# Designing a nanobody against an Aquificales hemerythrin family protein

The target, a hemerythrin family protein from Aquificales: MIEFGSELILGIENIDKEHRTLVDMLNHTYKLLKTSDAKDKDKIAEINEFFIGNLIAYVELHLNNEEEFMKSIEYPELSSHKLVHGIFRSEIYNLLPYVERGDPKGYRQALSLSWGWLYNHIARTDKKYAVWAKKHIKF

The starting nanobody, numbered sequentially along the chain: QVQLVESGGGLVQVGGSLRLSCVVSGSIRYSYAMGWYRQAPGKRREMVADIFAFGITNYAGSVKGRFTISRDNAKKTSYLQMNNVKPEDTGVYYCRLWTYNSYWGQGTQVTVSS

Predicted starting complex, target first:
Amino acid sequence: MIEFGSELILGIENIDKEHRTLVDMLNHTYKLLKTSDAKDKDKIAEINEFFIGNLIAYVELHLNNEEEFMKSIEYPELSSHKLVHGIFRSEIYNLLPYVERGDPKGYRQALSLSWGWLYNHIARTDKKYAVWAKKHIKF
Amino acid sequence: QVQLVESGGGLVQVGGSLRLSCVVSGSIRYSYAMGWYRQAPGKRREMVADIFAFGITNYAGSVKGRFTISRDNAKKTSYLQMNNVKPEDTGVYYCRLWTYNSYWGQGTQVTVSS
């Protein structure tokens, strides 16, 4: 379980709300996995639908919104930040076949990757544009 | 195997209301996130609204407060309630099912007249 601590708060209301939603979806996916039986096809389908159809979909929405925000404030490192987003997208897409097969190990790997990436991305990489914006842009 | 069919489009007067429906058929067991997009003549397709699990929604700024996305999971249907429509709402409205392959409907025309 992940707590949304102060180190994840950027001070940008819409972005912080989206980050809280991502954490909530990750925690829900963990809950589904805790109660799953690899032989229960209906439970595996529920996890697949939530992970692929909600969590991953929301991640893509969020990354696009974040890039538009950085563009709107003319953040000078936008291009390098987009590359980081692209790498994450590629890594997640490489895991999707394992998730679709209903492999519990594949789910745990995908969640661990997603959490580790999300935490570091928000706490370190996203923080950079938030700090830059506070120094250079009134919003 | 998965098909999305929009309905409910048509002519609507400025300030009026219209409700679009998108029915999903095929081997979908649980509701995936769904969205509505639109494309006006000469413009690229743009997001209008998305609906996720737990009632989480997202709206384009131009429609916030006027449009409401909803869903009926038992009927595998997403709805877009369009209130107080404006001429700029004219376009073809597409339903989208959020998967990594993404499924789209055929589109339904909405025309806002004065």

All structures and outcomes here are computed predictions, and none has been measured in a laboratory.

## CDR1 and CDR2 on the target's helices

Trial 1 makes the changes Y32K/F54T/I56V in the starting design, our first reference. Binder Tyr32 rests on target Glu49 and Gly53, binder Phe54 on target His28 and Phe50, and binder Ile56 on target Thr21. What do these replacements do?

Prediction: Binding is far worse, and the variant has no reliable placement on the target. Removing two aromatic rings may cost too much buried surface.

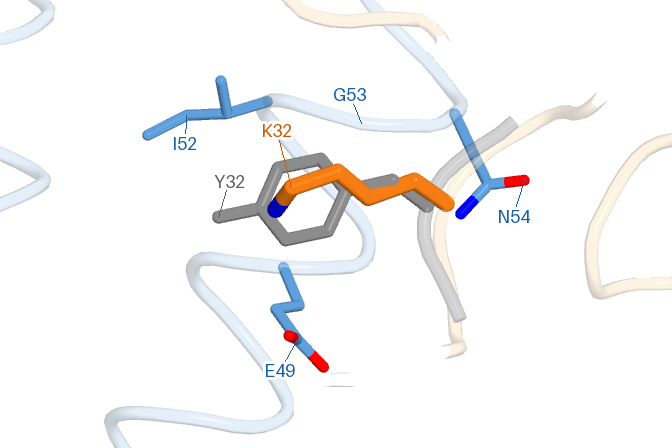
Y32K near target Glu49 and Gly53, with the old side chain gray, the new one orange and target residues blue. Throughout, dashed lines are the polar contacts of just the one model drawn; the text follows the consensus of the predictions, so the two can differ.

Trial 2 tests A53N/F54S. Binder Ala53 lies against target Phe50 and Asn54, hydrogen bonding to the latter through backbone, while binder Phe54 meets target His28 and Phe50. How do polar side chains fare here?

Prediction: Predicted affinity decreases sharply, again without a dependable pose. Small polar groups probably cover this aromatic patch poorly, though Asn53 may share the blame.

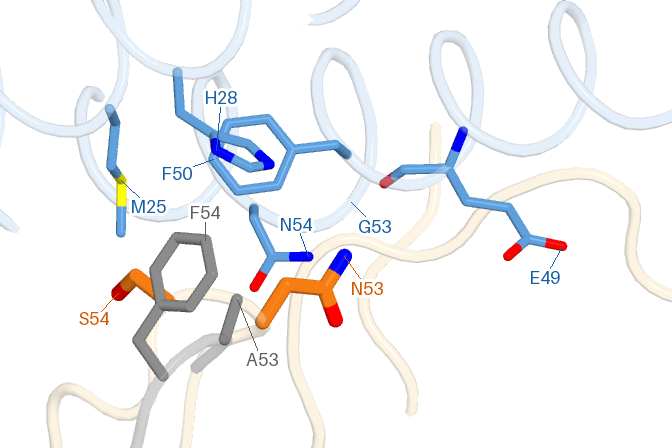
A53N/F54S laid onto the reference pose, near target His28, Phe50 and Asn54.

Trial 3 introduces Y30S/A33G/T99S. Binder Tyr30 and Thr99 have no consistent target contact, and binder Ala33 forms a backbone-to-backbone hydrogen bond with target Gly53. What follows from trimming all three?

Prediction: Binding is essentially unchanged, and the reference stays. Binder Gly33 keeps the bond, which needs no side chain, and Ser99 only grazes target Ile52.

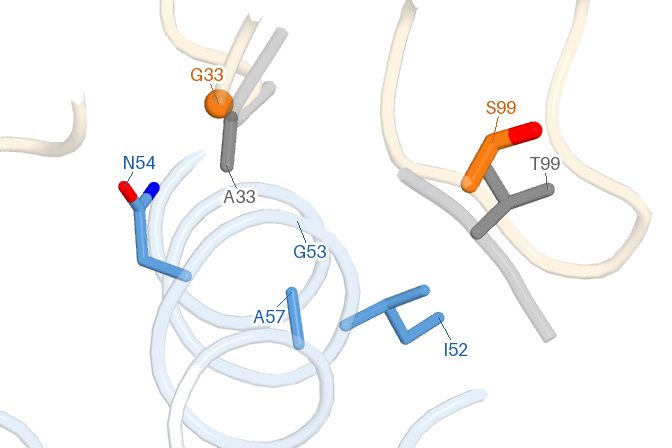
A33G and T99S near target Ile52 and Gly53.

Trial 4 applies I28Y/Y32W/Y100K. Binder Ile28 has no lasting contact, Tyr32 lies on target Glu49 and Gly53, and binder Tyr100 leans on target Leu96 and Glu100. What comes of larger CDR1 rings and a charge in CDR3?

Prediction: The variant is predicted to bind worse and is set aside. Its pose is too uncertain to show why, but crowding at binder position 32 and the lost ring at 100 are both possibilities.

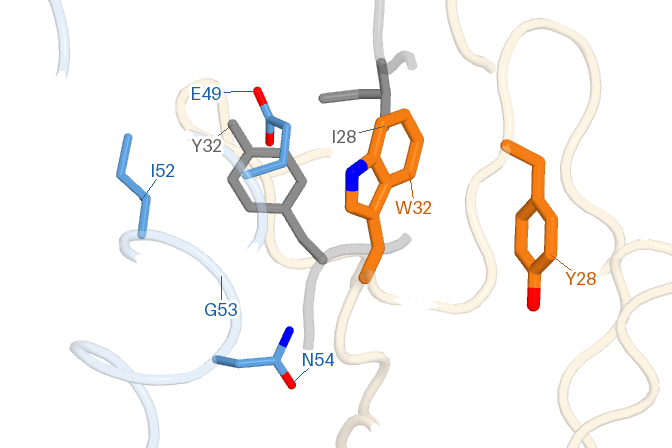
Y32W and I28Y near target Glu49, Ile52, Gly53 and Asn54.

Trial 5 makes F54W/T99N. Binder Phe54 covers target His28 and Phe50, while binder Thr99 makes no regular contact. How does the interface respond?

Prediction: Predicted affinity increases, and this design becomes the reference. Binder Trp54 keeps both partners and also reaches target Asp24 and Met25, whereas binder Asn99 just brushes target Ile52. The broader indole ring is the likelier cause, since it can bury more of the helical surface, although the changes are not tested separately.

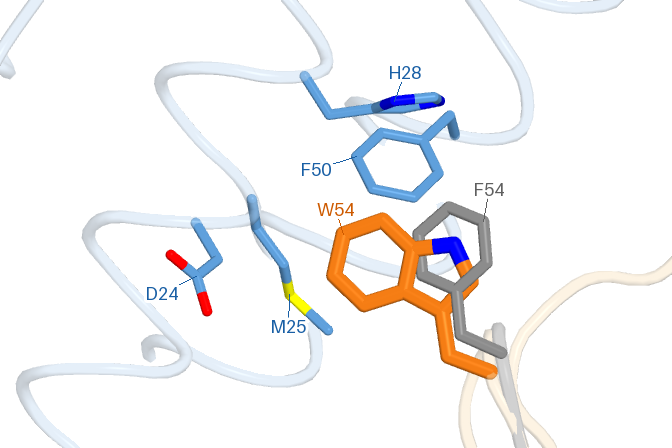
F54W among target Asp24, Met25, His28 and Phe50.

Trial 6 tries Y30S/A53S/W54F. In the new reference, binder Tyr30 touches target Ala45 and Glu49, binder Ala53 meets target Phe50 and Asn54, and binder Trp54 spans its widened patch. Which way does binding move?

Prediction: These changes are predicted to impair binding greatly. Binder Ser53 adds a hydrogen bond to target Asn54, but binder Phe54 no longer reaches target Asp24 or Met25. Binder Ser30 and Tyr32 also lose most or all of their contact with target Glu49. The lost packing seems to outweigh the new bond and a few contacts gained elsewhere.

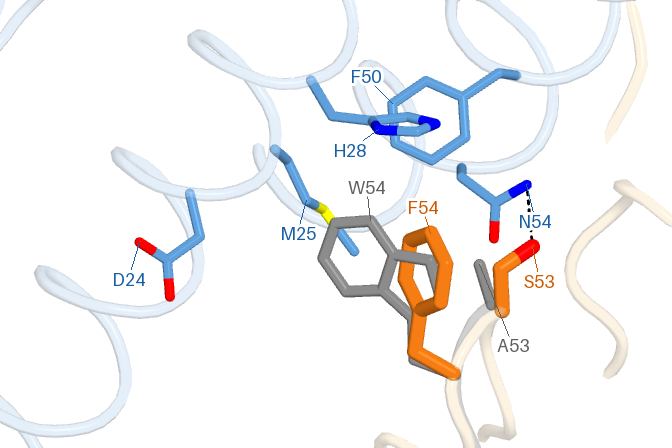
W54F and A53S near target Asp24, Met25, His28, Phe50 and Asn54.

## Around target Glu49 and the neighboring surface

Trial 7 tests R29G/Y30K. Binder Arg29, which formed a salt bridge with target Asp42 in the starting design, now only skims target Glu49. Binder Tyr30 rests on target Ala45 and Glu49. What happens when both are replaced?

Prediction: The pair is predicted to improve binding and is carried forward. Both new residues touch target Glu49 only lightly, so contacts do not explain the gain. Glycine may let the loop adopt a more suitable shape, while lysine keeps a positive charge near an acidic surface.

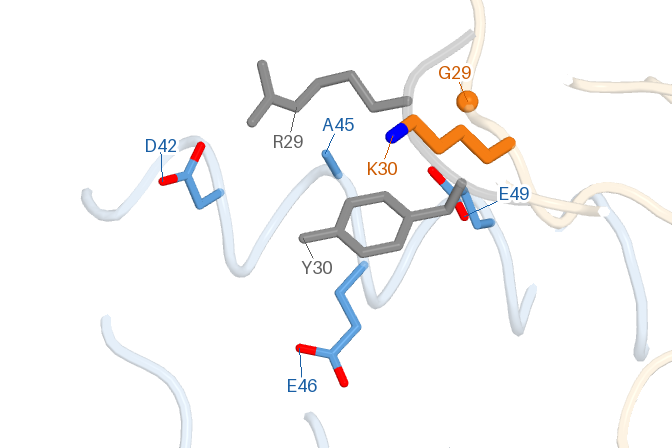
R29G/Y30K near target Asp42, Ala45, Glu46 and Glu49.

Trial 8 applies G29R/W54F. Binder Gly29 grazes target Glu49, and binder Trp54 lies across target Asp24, Met25, His28 and Phe50. What does restoring both original residues do?

Prediction: Predicted affinity decreases steeply. Binder Arg29 settles on target Ala45 without a salt bridge, and binder Phe54 again gives up target Asp24 and Met25. Binder Asn99 is still present, so it cannot sustain the earlier gains alone.

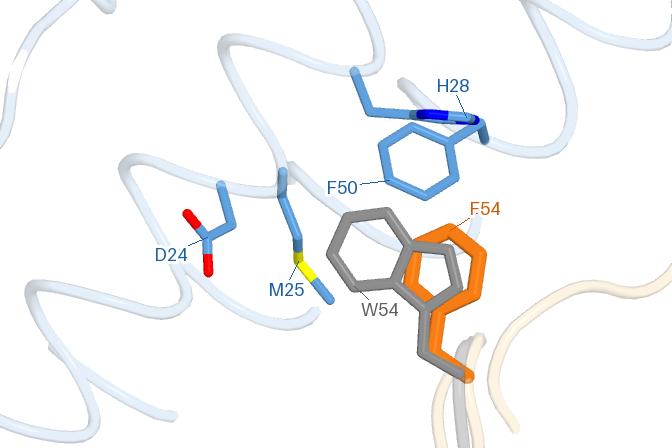
W54F beside target Asp24, Met25, His28 and Phe50.

Trial 9 introduces G29P/S31T/Y100F. Binder Gly29 is at the edge of target Glu49, and binder Ser31 hydrogen bonds to target Glu49 and Asn54. Binder Tyr100 contacts target Leu96 and Glu100, hydrogen bonding to the latter. How do these changes play out?

Prediction: The design is expected to bind much worse. Binder Pro29 has no stable contact, and Thr31 touches target Glu49 without the former hydrogen bonds. Binder Phe100 gains target Ile56 but lacks the hydroxyl that bonded to target Glu100. A stiffer CDR1 and the missing bonds could both contribute.

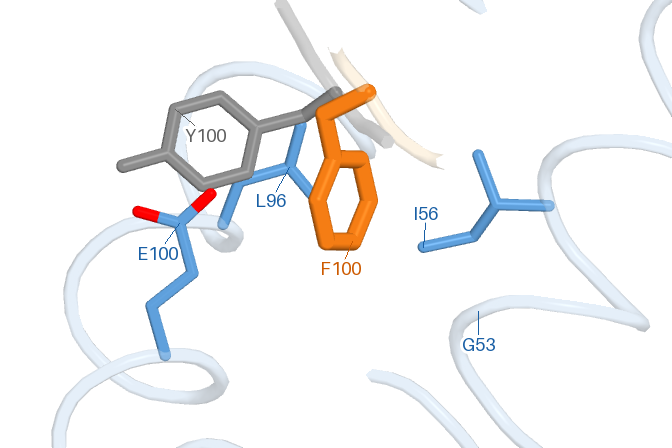
Y100F near target Ile56, Leu96 and Glu100.

Trial 10 makes S31R/F52G. Binder Ser31 bonds to target Glu49 and Asn54, and binder Phe52 sits against target Ala57, Tyr58 and Leu61. What results from lengthening one side chain and removing the other?

Prediction: Binding is far worse, with no trustworthy pose. Glycine would leave a largely hydrophobic patch uncovered, and arginine may not fit where the loop runs close to the target.

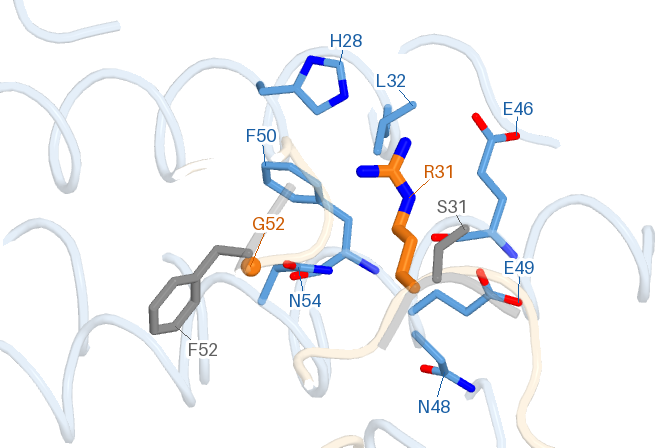
S31R/F52G overlaid on the reference pose, near target Glu49, Phe50 and Asn54.

Trial 11 tests Y32S/A33G/N101P. Binder Tyr32 lies on target Glu49 and Gly53, binder Ala33 bonds backbone to backbone with that glycine, and binder Asn101 has no persistent contact. What is the effect?

Prediction: The variant is predicted to bind better and becomes the reference. Binder Ser32 hydrogen bonds to target Glu49 through both backbone and side chain, and binder Gly29 gains a backbone bond to it too. Gly33 keeps its bond and Pro101 stays clear of the target, while binder Ser31 and Tyr100 each lose a hydrogen bond. Smaller side chains plausibly let CDR1 close around the glutamate, though no single change can be credited.

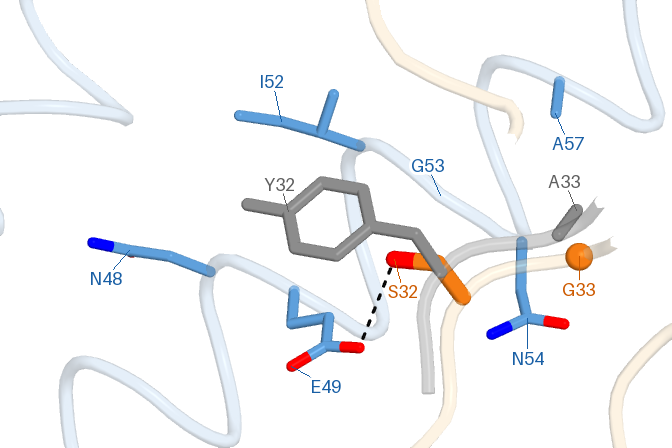
Y32S and A33G near target Glu49, Gly53 and Asn54.

Trial 12 tries G29K/S32R. Binder Gly29 and Ser32 both hydrogen bond to target Glu49. How do positive charges compare beside this acidic residue?

Prediction: There is a large decrease in predicted affinity. Binder Arg32 does form a salt bridge with target Glu49, and Lys29 touches it, but the backbone bonds from binder positions 29 through 32 to that glutamate disappear. One charge pair apparently cannot replace a closely fitted loop.

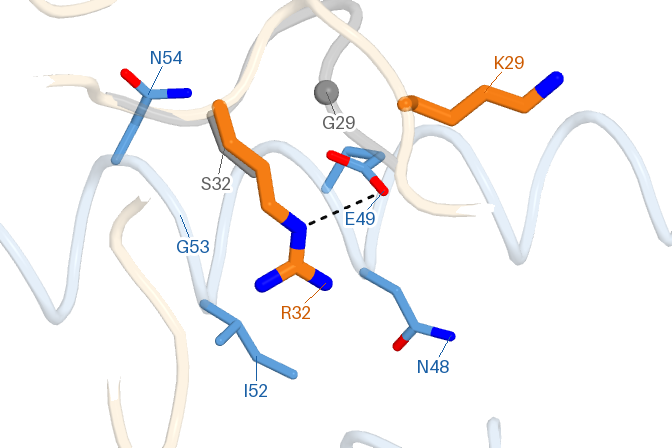
G29K/S32R around target Glu49 and Gly53.

## Across the three loops

Trial 13 applies G29Y/F52D/Y100W. Binder Gly29 bonds to target Glu49, binder Phe52 covers target Ala57, Tyr58 and Leu61, and binder Tyr100 now rests on target Tyr93 and Leu96. What does a change in each loop bring?

Prediction: The combination is predicted to impair binding severely, and no pose is convincing. Burying aspartate against a nonpolar surface is a likely cost, though either larger ring could add to it.

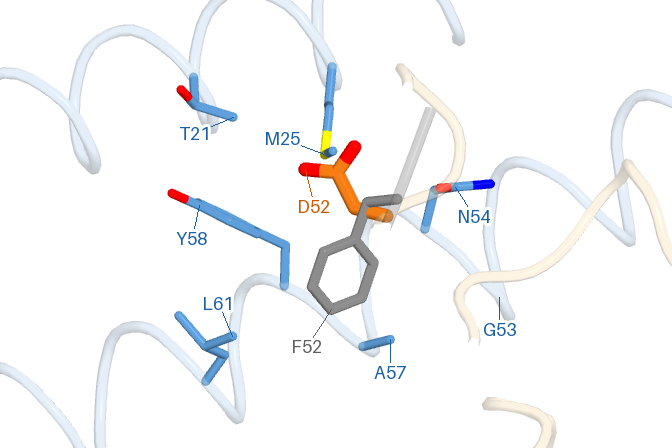
F52D placed on the reference pose, near target Ala57, Tyr58 and Leu61.

Trial 14 introduces S32N/D50P. Binder Ser32 hydrogen bonds to target Glu49, and binder Asp50 touches target Leu61. Does the exchange matter?

Prediction: Predicted affinity holds about level, so the reference is retained. Binder Asn32 touches target Glu49 without bonding, but binder Ser31 regains a bond to it. Binder Pro50 only brushes target Leu61, which binder Met47 now contacts. Neighbors appear to compensate for both changes.

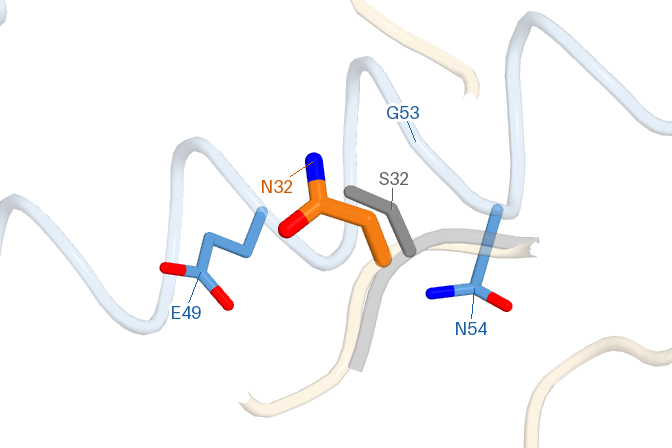
S32N near target Glu49, Gly53 and Asn54.

Trial 15 makes G29S/Y100S. Binder Gly29 has a backbone bond to target Glu49, and binder Tyr100 lies against target Tyr93 and Leu96. How does serine serve at each site?

Prediction: This design is predicted to bind worse. Binder Ser29 trades the backbone bond for a side-chain bond to target Glu49, while binder Ser100 makes only faint contact with target Ile52, Leu96 and Glu100. Lost aromatic packing is a likely cause, perhaps with reduced CDR1 flexibility.

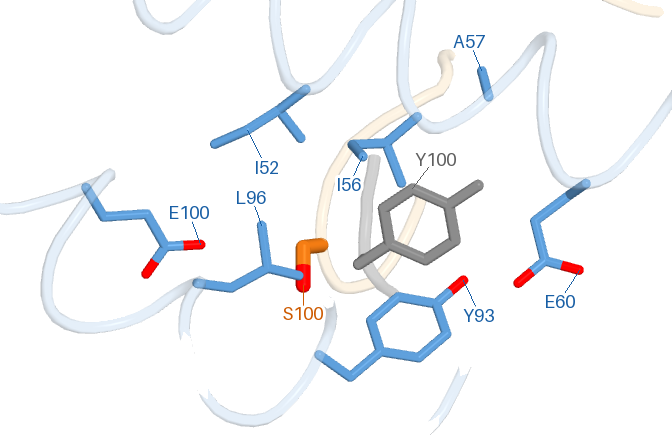
Y100S near target Ile52, Tyr93, Leu96 and Glu100.

Trial 16 tests S31I/S32F/W54F. Both binder serines bond to target Glu49, Ser31 also to target Asn54, and binder Trp54 covers target Asp24, Met25, His28 and Phe50. Where does this more hydrophobic set lead?

Prediction: Predicted affinity decreases greatly, and the pose is unresolved. Bulky nonpolar groups probably disrupt the loop's fit around the glutamate, and every return to Phe54 has accompanied a large loss.

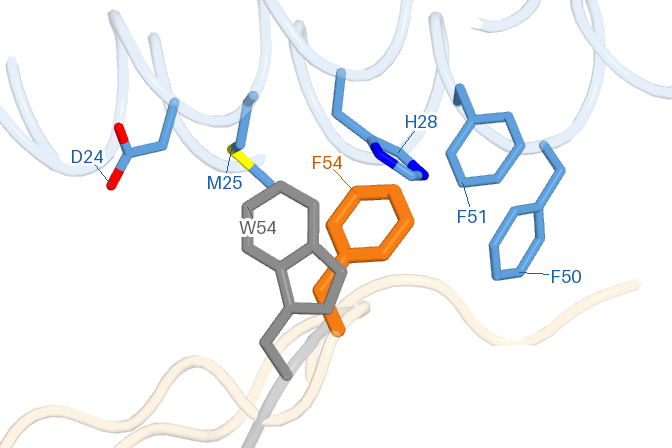
W54F near target Asp24, Met25, His28, Phe50 and Phe51.

Trial 17 tries S31G/N58Q. Binder Ser31 makes backbone bonds with target Glu49 and Asn54, and binder Asn58 touches target Leu61. What is the net result?

Prediction: Binding stays much the same, and the changes are not kept. Binder Gln58 adds hydrogen bonds to target Tyr58 and Asn65. Binder Gly31 keeps the bond to target Asn54, but it and Ser32 both let go of target Glu49. The gains and losses may cancel.

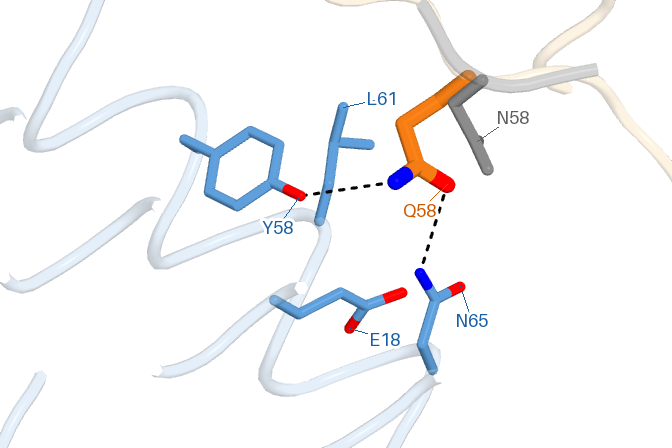
N58Q near target Tyr58, Leu61 and Asn65.

## The whole interface

The best design comes from trial 11. It carries R29G/Y30K/Y32S/A33G/F54W/T99N/N101P and is predicted to bind far better than the start, with a confidently modelled interface.

Its sequence: QVQLVESGGGLVQVGGSLRLSCVVSGSIGKSSGMGWYRQAPGKRREMVADIFAWGITNYAGSVKGRFTISRDNAKKTSYLQMNNVKPEDTGVYYCRLWNYPSYWGQGTQVTVSS

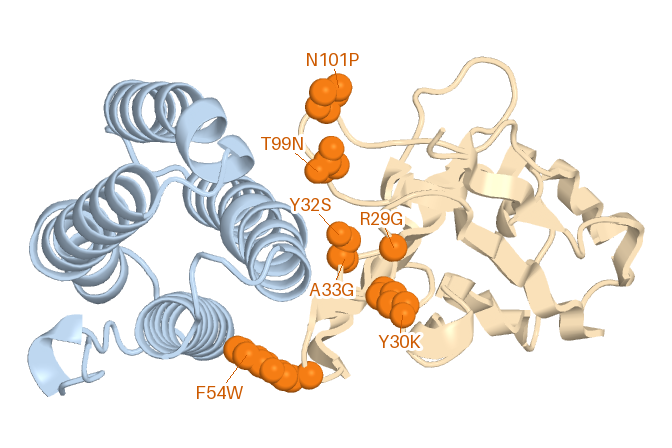
The final complex, with the target pale blue, the binder pale orange and side chains that differ from the start as orange spheres.

The predictions favor a compact, flexible CDR1 whose backbone, from binder positions 29 through 32, hydrogen bonds to target Glu49, with further backbone bonds to target Gly53 and Asn54. Glycine suits binder position 29, serine or another small polar residue suits 32, and 31 and 33 do well small.

They also favor three aromatic anchors: binder Trp54 across target Asp24, Met25, His28 and Phe50; binder Phe52 on target Ala57, Tyr58 and Leu61; and binder Tyr100 on target Tyr93 and Leu96. Binder Ala53 and Trp98 add packing on target Phe50 and Ala57 respectively, while binder positions 50 and 58 appear more tolerant.

The modelled results argue against shrinking or charging those anchors, and against putting long or bulky side chains at binder positions 29, 31 and 32, even for a salt bridge. Because every trial combines changes, these preferences remain inferences from recurring patterns.